The target is Activator of Hsp90 ATPase-like protein, with the sequence: MSESYTTSFSVHQNPEDVFHAINDVRGWWDGEIEGTADSLGAEFTYRHGALHYSKQKVTEFVPGKKVVWLVTEADITFVTDRTEWKDTRVVFDIAEKDGKTEVTFTHEGLVPQFECYDGCSDAWGYYVKDSLPKFIAKSRSEVGS

The starting design is a 73-residue minibinder: NREIELIDFLIESFKRGDNDLPIIFMLLNSLIKSLPEYSKELKEILELVKEGPEKNREEIIKRLEEVKRKIQQ

Backbone model:
């Protein structure tokens, strides 16, 4: 089986603050979001212009440790199989390592055989390795750390 | 033509300075796959965008227009 897209980063904020920031999806995943991602079974839709629609359901929700979204609907208008994200899983693993918090992001099922793989991987790289760490730093400050 | 429509969208986005990078990444990577004959040129454009879309704006537009012109020949 080809490897699913994965990337990681480390921050100084504690696992609980990181967990909260991840679940505040509007803060780092630019787009129009309806619904919530802050509890088990929560559902939200994501739209980015007319080019990307997806719906996620939170299927694992372990405070400070793990969040999983099942992609239940998808319409990616610039690829041949517009639903190829459907039934894939977005996984955030949070762990303390060497005095920092390490986040490992894996989009299970997003494999090189997908038409969108390179583009989606570049986009996830921006959101997960640039936008999200910046949001984590800002969110901890705003919560009155 | 789908590829021409996507290239036109990208050109107009860079002309406006409306640089929604994740969308641009997805569209350029889609074009690289669907236009293998021009994949080298498109990958170079993608690297210019990653380096700095505002700094490289005029060069990006110029190269996208060249790819478009070649496709229409």
């Amino acid at each position: 089986m080809s490897e699913s897209y994965t990337t990681s980063f480390s921050v100084h904020q504690n696992p609980e603050d990181v967990f909260h920031a991840i679940n505040d999806v509007r803060g780092w995943w630019d787009g129009e979001i309806e619904g919530t991602a802050d509890s088990l079974g929560a559902e939200f839709t994501y739209r980015h212009g007319a080019l990307h629609y997806s719906k996620q359901k939170v299927t694992e929700f372990v405070p400070g440790k793990k969040v999983v979204w099942l992609v239940t609907e998808a319409d990616i208008t610039f690829v041949t199989d517009r639903t190829e994200w459907k039934d894939t899983r977005v996984v955030f693993d949070i762990a303390e390592k060497d005095g920092k918090t390490e986040v490992t992001f894996t989009h299970e099922g997003l494999v090189p055989q997908f038409e969108c793989y390179d583009g989606c991987s570049d986009a996830w790289g921006y959101y997960v390795k640039d936008s999200l760490p910046k949001f984590i730093a800002k969110s901890r400050s705003e919560v009155g750390s | 033509n789908r590829e021409i429509e996507l290239i036109d969208f990208l050109i107009e986005s860079f002309k406006r300075g409306d640089n929604d990078l994740p969308i641009i990444f997805m569209l350029l990577n889609s074009l690289i796959k669907s236009l293998p004959e021009y994949s080298k040129e498109l990958k170079e454009i993608l690297e210019l965008v990653k380096e700095g879309p505002e700094k490289n704006r005029e060069e990006i537009i110029k190269r996208l227009e060249e790819v478009k012109r070649k496709i229409q020949q």

The target site combines hydrophobic and aromatic residues (L51, I76, F78, A123, Y126, Y127) with histidines H48 and H52 and the acidic D30, E115, D118 and D122. The binder meets it mainly through helix 2, assisted by F9 in helix 1, D20 in the intervening loop and K50 in helix 3.

All complexes here are models, and all binding outcomes are predictions drawn from them, not measurements. Each mutant is compared with the parent sequence, meaning the best design so far.

## Mutant 1: E3H/I4V/F25L

With E3H/I4V/F25L, the modelled interface deteriorates sharply. In the parent, binder E3 and I4 make no lasting target contact, while F25 in helix 2 rests against target D122. The mutant cannot be placed reliably on the target, so there are no new contacts to explain the loss or single out a replacement. The parent is kept.

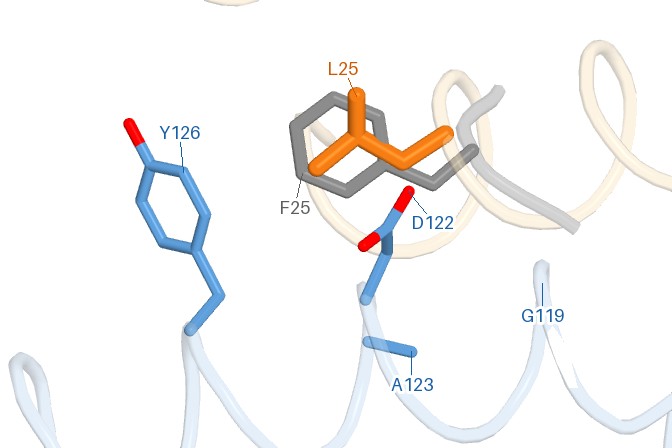
F25L, with the old side chain in gray, the new one in orange, and target G119, D122, A123 and Y126 in blue. Here and below, any dashes link polar atoms that lie close in one sampled model; only those that persist from model to model count as bonds in the text.

## Mutant 2: L10I/S30A

L10I/S30A increases predicted affinity and becomes the parent sequence. Binder S30 in helix 2 hydrogen-bonds to the backbone of target F78, whereas A30 packs against that residue. A small nonpolar group may suit this aromatic neighbor better than a hydroxyl. Position 10 has no steady target contact either way, but L10I could contribute through the fold.

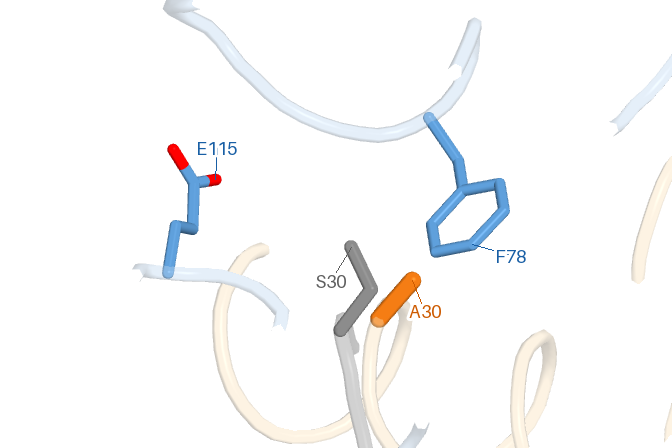
S30A beside target F78 and E115.

## Mutant 3: D20N/P22E

D20N/P22E is a poorer predicted binder and is dropped. Binder N20 preserves the packing and hydrogen bond with target H48. Early in helix 2, P22 lies against target A123, Y126 and Y127; E22 gives up Y126 but hydrogen-bonds to target Y46, H48, H52 and Y127. Binder K33 also stops packing against target E115. The new bonds may not repay the cost of stripping water from a carboxylate.

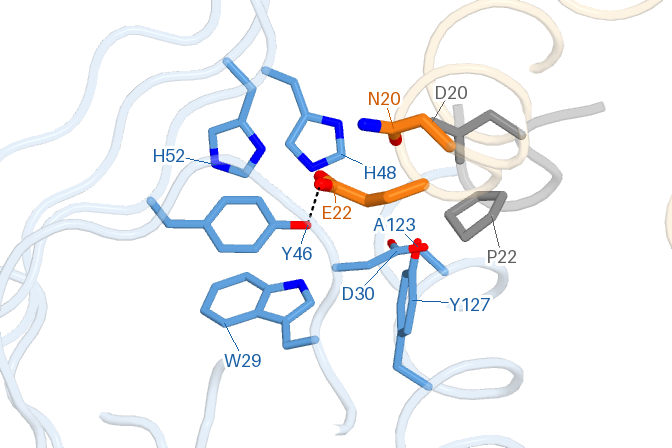
P22E and D20N among target D30, Y46, H48, H52, A123 and Y127.

## Mutant 4: P22V/F25N/K50E

P22V/F25N/K50E is computed to be strongly unfavorable, leaving the parent in place. No trustworthy bound arrangement emerges. Binder K50 normally forms a salt bridge with target D122, which glutamate could repel, while the other replacements alter residues lying along the same target helix. Their effects cannot be separated.

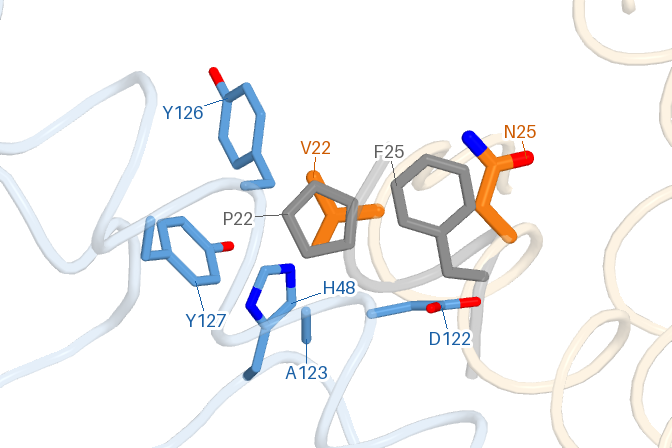
P22V and F25N with target H48, D122, A123, Y126 and Y127.

## Mutant 5: F25K

F25K alone greatly decreases predicted affinity and is discarded. The binder's phenylalanine packs against target D122, and a lysine there might seem to offer a salt bridge, yet the modelled complex becomes uncertain. Position 25 apparently needs hydrophobic packing more than a complementary charge.

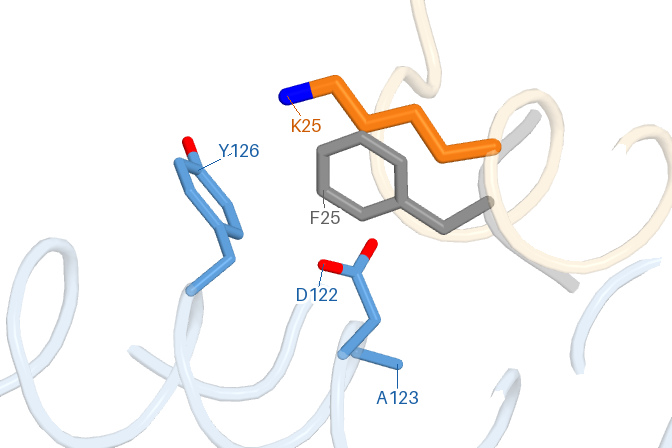
F25K near target D122, A123 and Y126.

## Mutant 6: P22G

The modelled interface improves greatly with P22G, which is carried forward. Glycine only grazes target A123, Y126 and Y127, where proline was packed. Its neighbors gain, however: binder I23 reaches target F78, and binder F25 reaches target A123 and Y126. Removing the ring probably lets helix 2 settle more closely into the site, outweighing glycine's usual cost to helix stability.

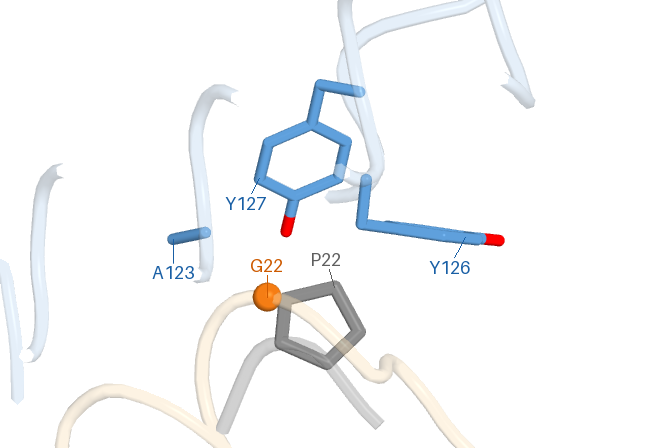
P22G facing target A123, Y126 and Y127.

## Mutant 7: G22V/M26H

G22V/M26H gives a much poorer predicted binder, so the parent stands. Binder M26, midway along helix 2, sits among target H52, I76, F78 and A123. H26 keeps F78 but otherwise meets target G119 and C120. V22 presses against target H48, A123 and Y127, and binder I23, L27 and A30 all lose their packing with target F78. Bulk at 22 may displace the helix, and a polar ring may fit poorly where flexible methionine lay.

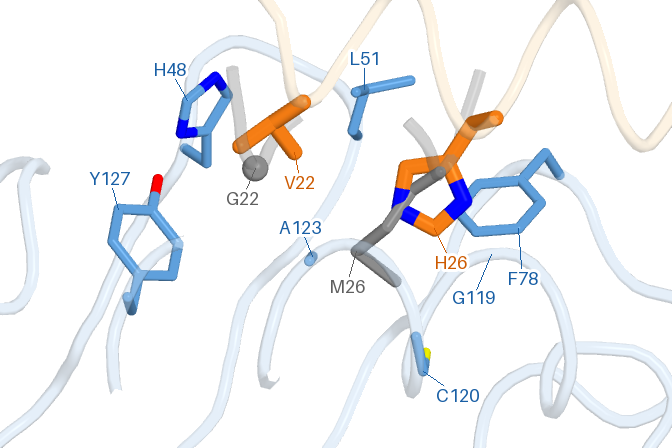
M26H and G22V with target H48, F78, G119, C120, A123 and Y127.

## Mutant 8: K33N/L46H

Predicted affinity decreases steeply for K33N/L46H, and neither replacement is kept. Binder K33 in helix 2 hydrogen-bonds to the backbone of target E115, which the shorter asparagine hardly reaches. In helix 3, binder H46 hydrogen-bonds to target D122, which leucine only brushed, while binder F25 loses target A123. Lost reach at 33, disturbed packing near 46, or both could be responsible.

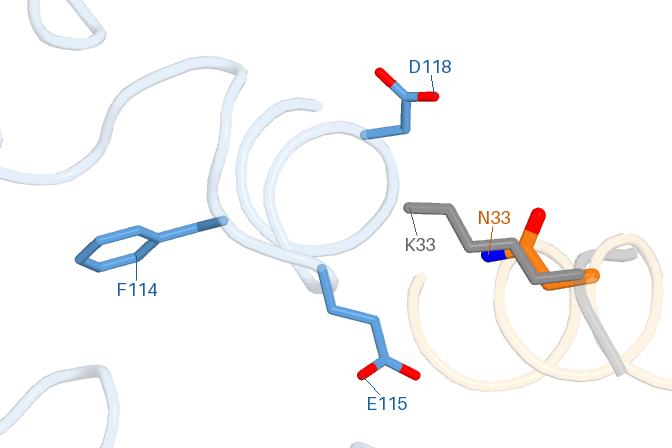
K33N beside target F114, E115 and D118.

## Mutant 9: F9N/I23V/L27M

F9N/I23V/L27M is computed to be highly unfavorable and is set aside. Binder I23 in helix 2 spans target H48, L51 and F78, but valine retains only H48. Binder N9 still meets target L51, M27 still meets L51 and F78, and binder L6 gains F78. A shorter side chain at 23 and a polar one at 9 plausibly cover this hydrophobic patch less well, though neither is tested alone.

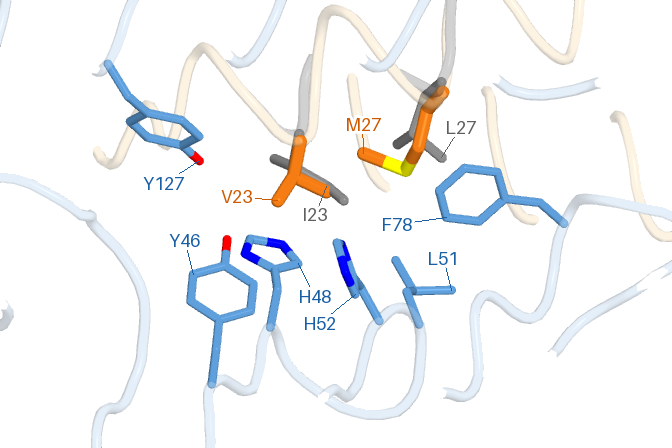
I23V and L27M near target H48, L51, H52 and F78.

## Mutant 10: S13A/D20A/F25L

S13A/D20A/F25L is a better predicted binder and becomes the parent sequence. Binder D20 hydrogen-bonds to target H48 and Y127 but lies close to the negatively charged target D30. Alanine gives up those bonds and presumably relieves the repulsion. Binder L25 keeps target D122 while releasing A123 and Y126, and position 13 stays off the interface.

Elsewhere, binder N19 gains target D30, M26 gains target C120, and L27 loses target L51. The credit belongs to the set, but leucine at 25 is evidently acceptable here, despite its presence in mutant 1.

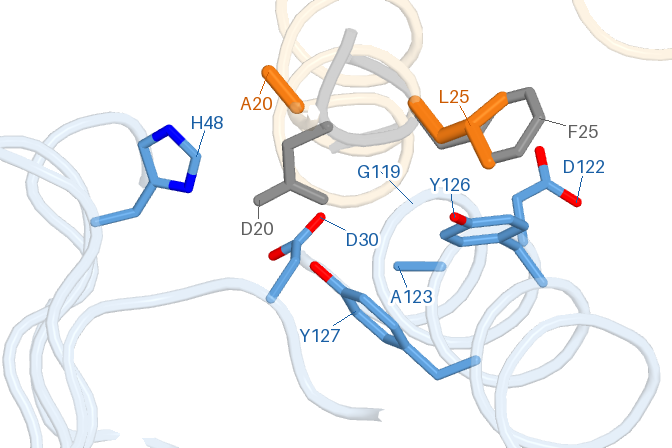
F25L and D20A with target D30, H48, D122, A123, Y126 and Y127.

## Mutant 11: D18E/L21H

D18E/L21H leaves predicted affinity essentially unchanged, and the parent is retained. Binder loop position 18 has no persistent target contact with either acid. At the start of helix 2, histidine lies against target Y126 as leucine did, suggesting some tolerance there. Binder M26 loses target C120 without an evident net cost.

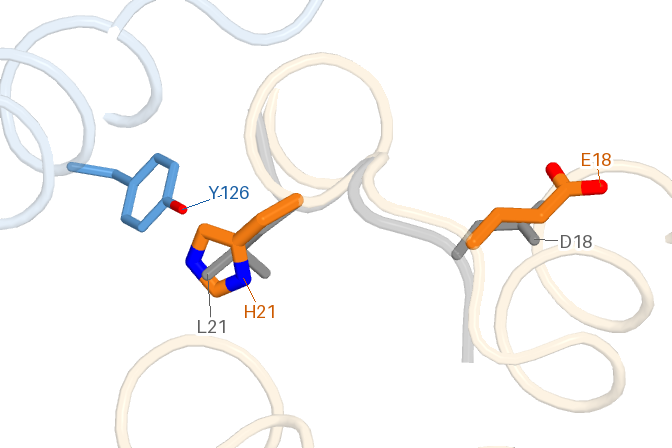
L21H and D18E with target Y126.

## Mutant 12: F9S/M26S/L27M

With F9S/M26S/L27M, the modelled interface deteriorates severely, and the mutant is dropped. Binder S26 keeps target F78 and hydrogen-bonds to the backbone of target G119, but loses H52, I76, C120 and A123. Binder S9 scarcely reaches target L51, and M27 shifts from target F78 to L51. Binder L6 picks up F78, while N19 leaves target D30. A hydrogen bond seems poor compensation for so much lost nonpolar packing.

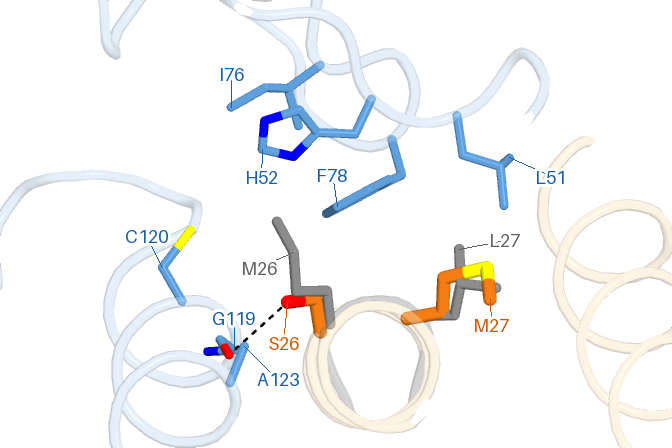
M26S and L27M among target L51, H52, I76, F78, G119, C120 and A123.

## Mutant 13: N1S/L27I/E66D

N1S/L27I/E66D is computed to be roughly neutral and is not adopted. Binder positions 1 and 66 lie outside the interface. I27 packs against target F78 as leucine did, and binder L6 also gains that contact. Position 27 appears to accept a similar hydrophobic side chain with different branching.

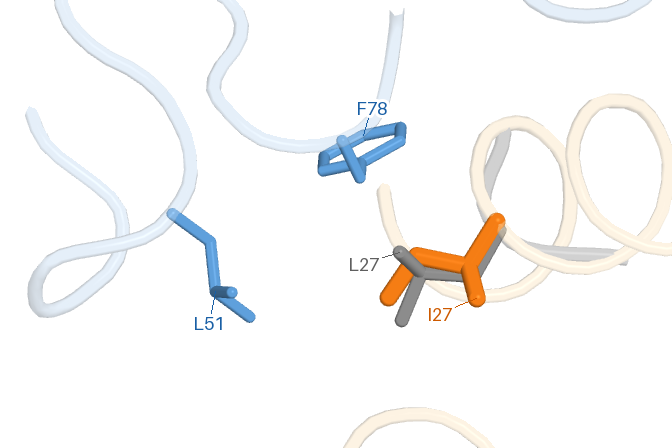
L27I beside target L51 and F78.

## Mutant 14: G22V/K50H

G22V/K50H sharply decreases predicted affinity, so the parent stays. Where glycine made only glancing contact, binder V22 packs against target Y46 and Y127 and forms a backbone hydrogen bond to Y127, while binder M26 loses target A123. H50 trades the salt bridge to target D122 for a hydrogen bond. New polar links, from binder L21 to target D30 and binder K33 to target D118, do not compensate. Crowding at 22 would fit mutant 7 too, but the lost salt bridge may also matter.

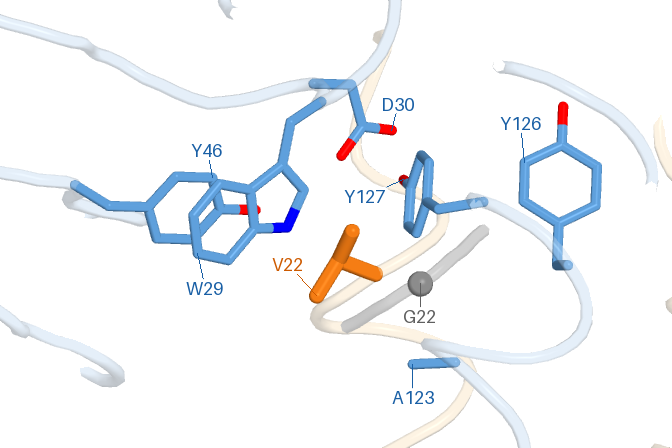
G22V among target W29, D30, Y46, A123, Y126 and Y127.

## Mutant 15: E58Q/Q72M

The modelled interface holds about level with E58Q/Q72M, and the parent is kept. Both positions are in binder helix 4 and make no sustained target contact before or after, which probably explains the indifference.

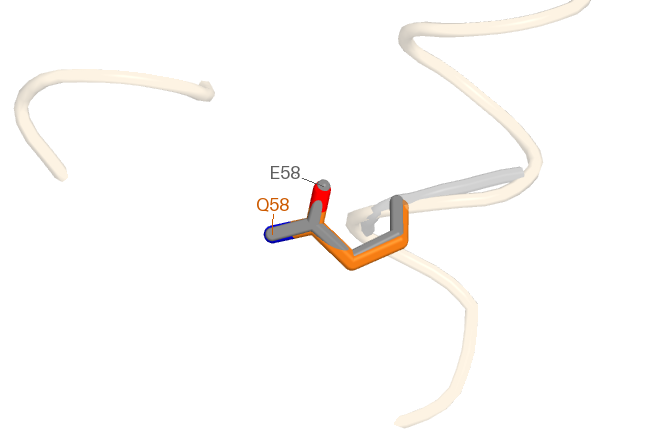
E58Q, with no target residue close enough to be drawn.

## Mutant 16: K62R

K62R makes little difference to predicted affinity and is not carried forward. The replacement conserves a positive charge in binder helix 4, where neither side chain engages the target.

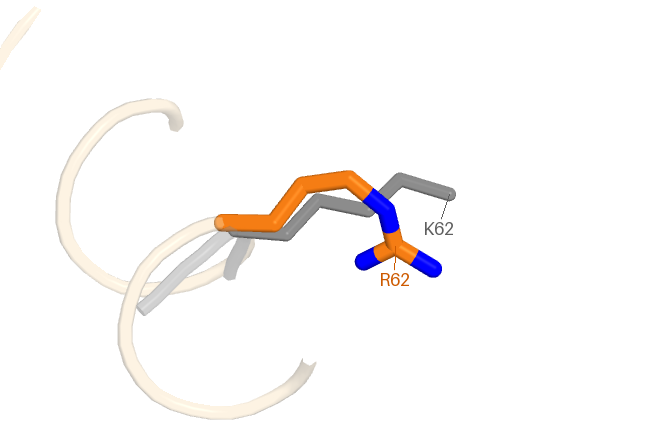
K62R, with no target residue near enough to show.

## The resulting design

The best design overall carries L10I/S13A/D20A/P22G/F25L/S30A and is a far better predicted binder than the start, with a confidently modelled interface.

Its sequence is: NREIELIDFIIEAFKRGDNALGIILMLLNALIKSLPEYSKELKEILELVKEGPEKNREEIIKRLEEVKRKIQQ

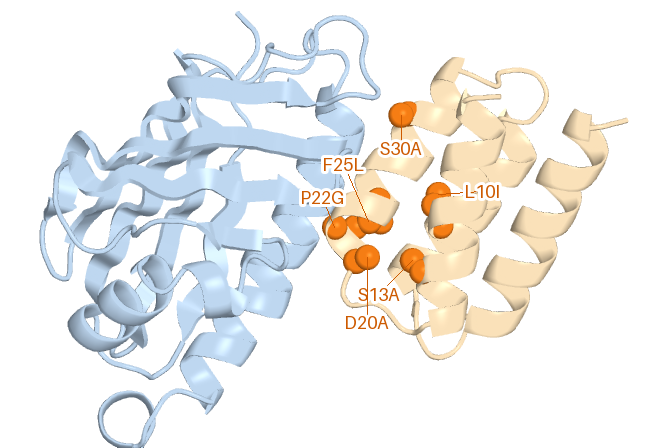
The whole final complex, with the target in pale blue, the binder in pale orange and side chains that differ from the start as orange spheres.

The predictions favor a closely seated helix 2 with a nonpolar face. Glycine is preferred at binder position 22, the only gain traced to a single replacement. A long, flexible M26 reaches among target H52, I76, F78, C120 and A123, while hydrophobic binder F9, I23, leucine or isoleucine at 27, and a small A30 cover target L51 and F78. Binder position 25 appears to need a hydrophobic side chain, and a small neutral residue at 20 is part of a favorable set.

Around this core, the favored models retain polar contacts from binder N29 and K50 to target D122, binder K33 to the backbone of target E115, and binder R2 to target T77. The predictions disfavor lysine at 25 and, on the evidence of combined replacements, bulk or charge at 22, polar residues at 9 and 26, a shorter side chain at 23, and loss of the lysines at 33 and 50. Across these models, preserving close nonpolar packing tends to count for more than adding hydrogen bonds.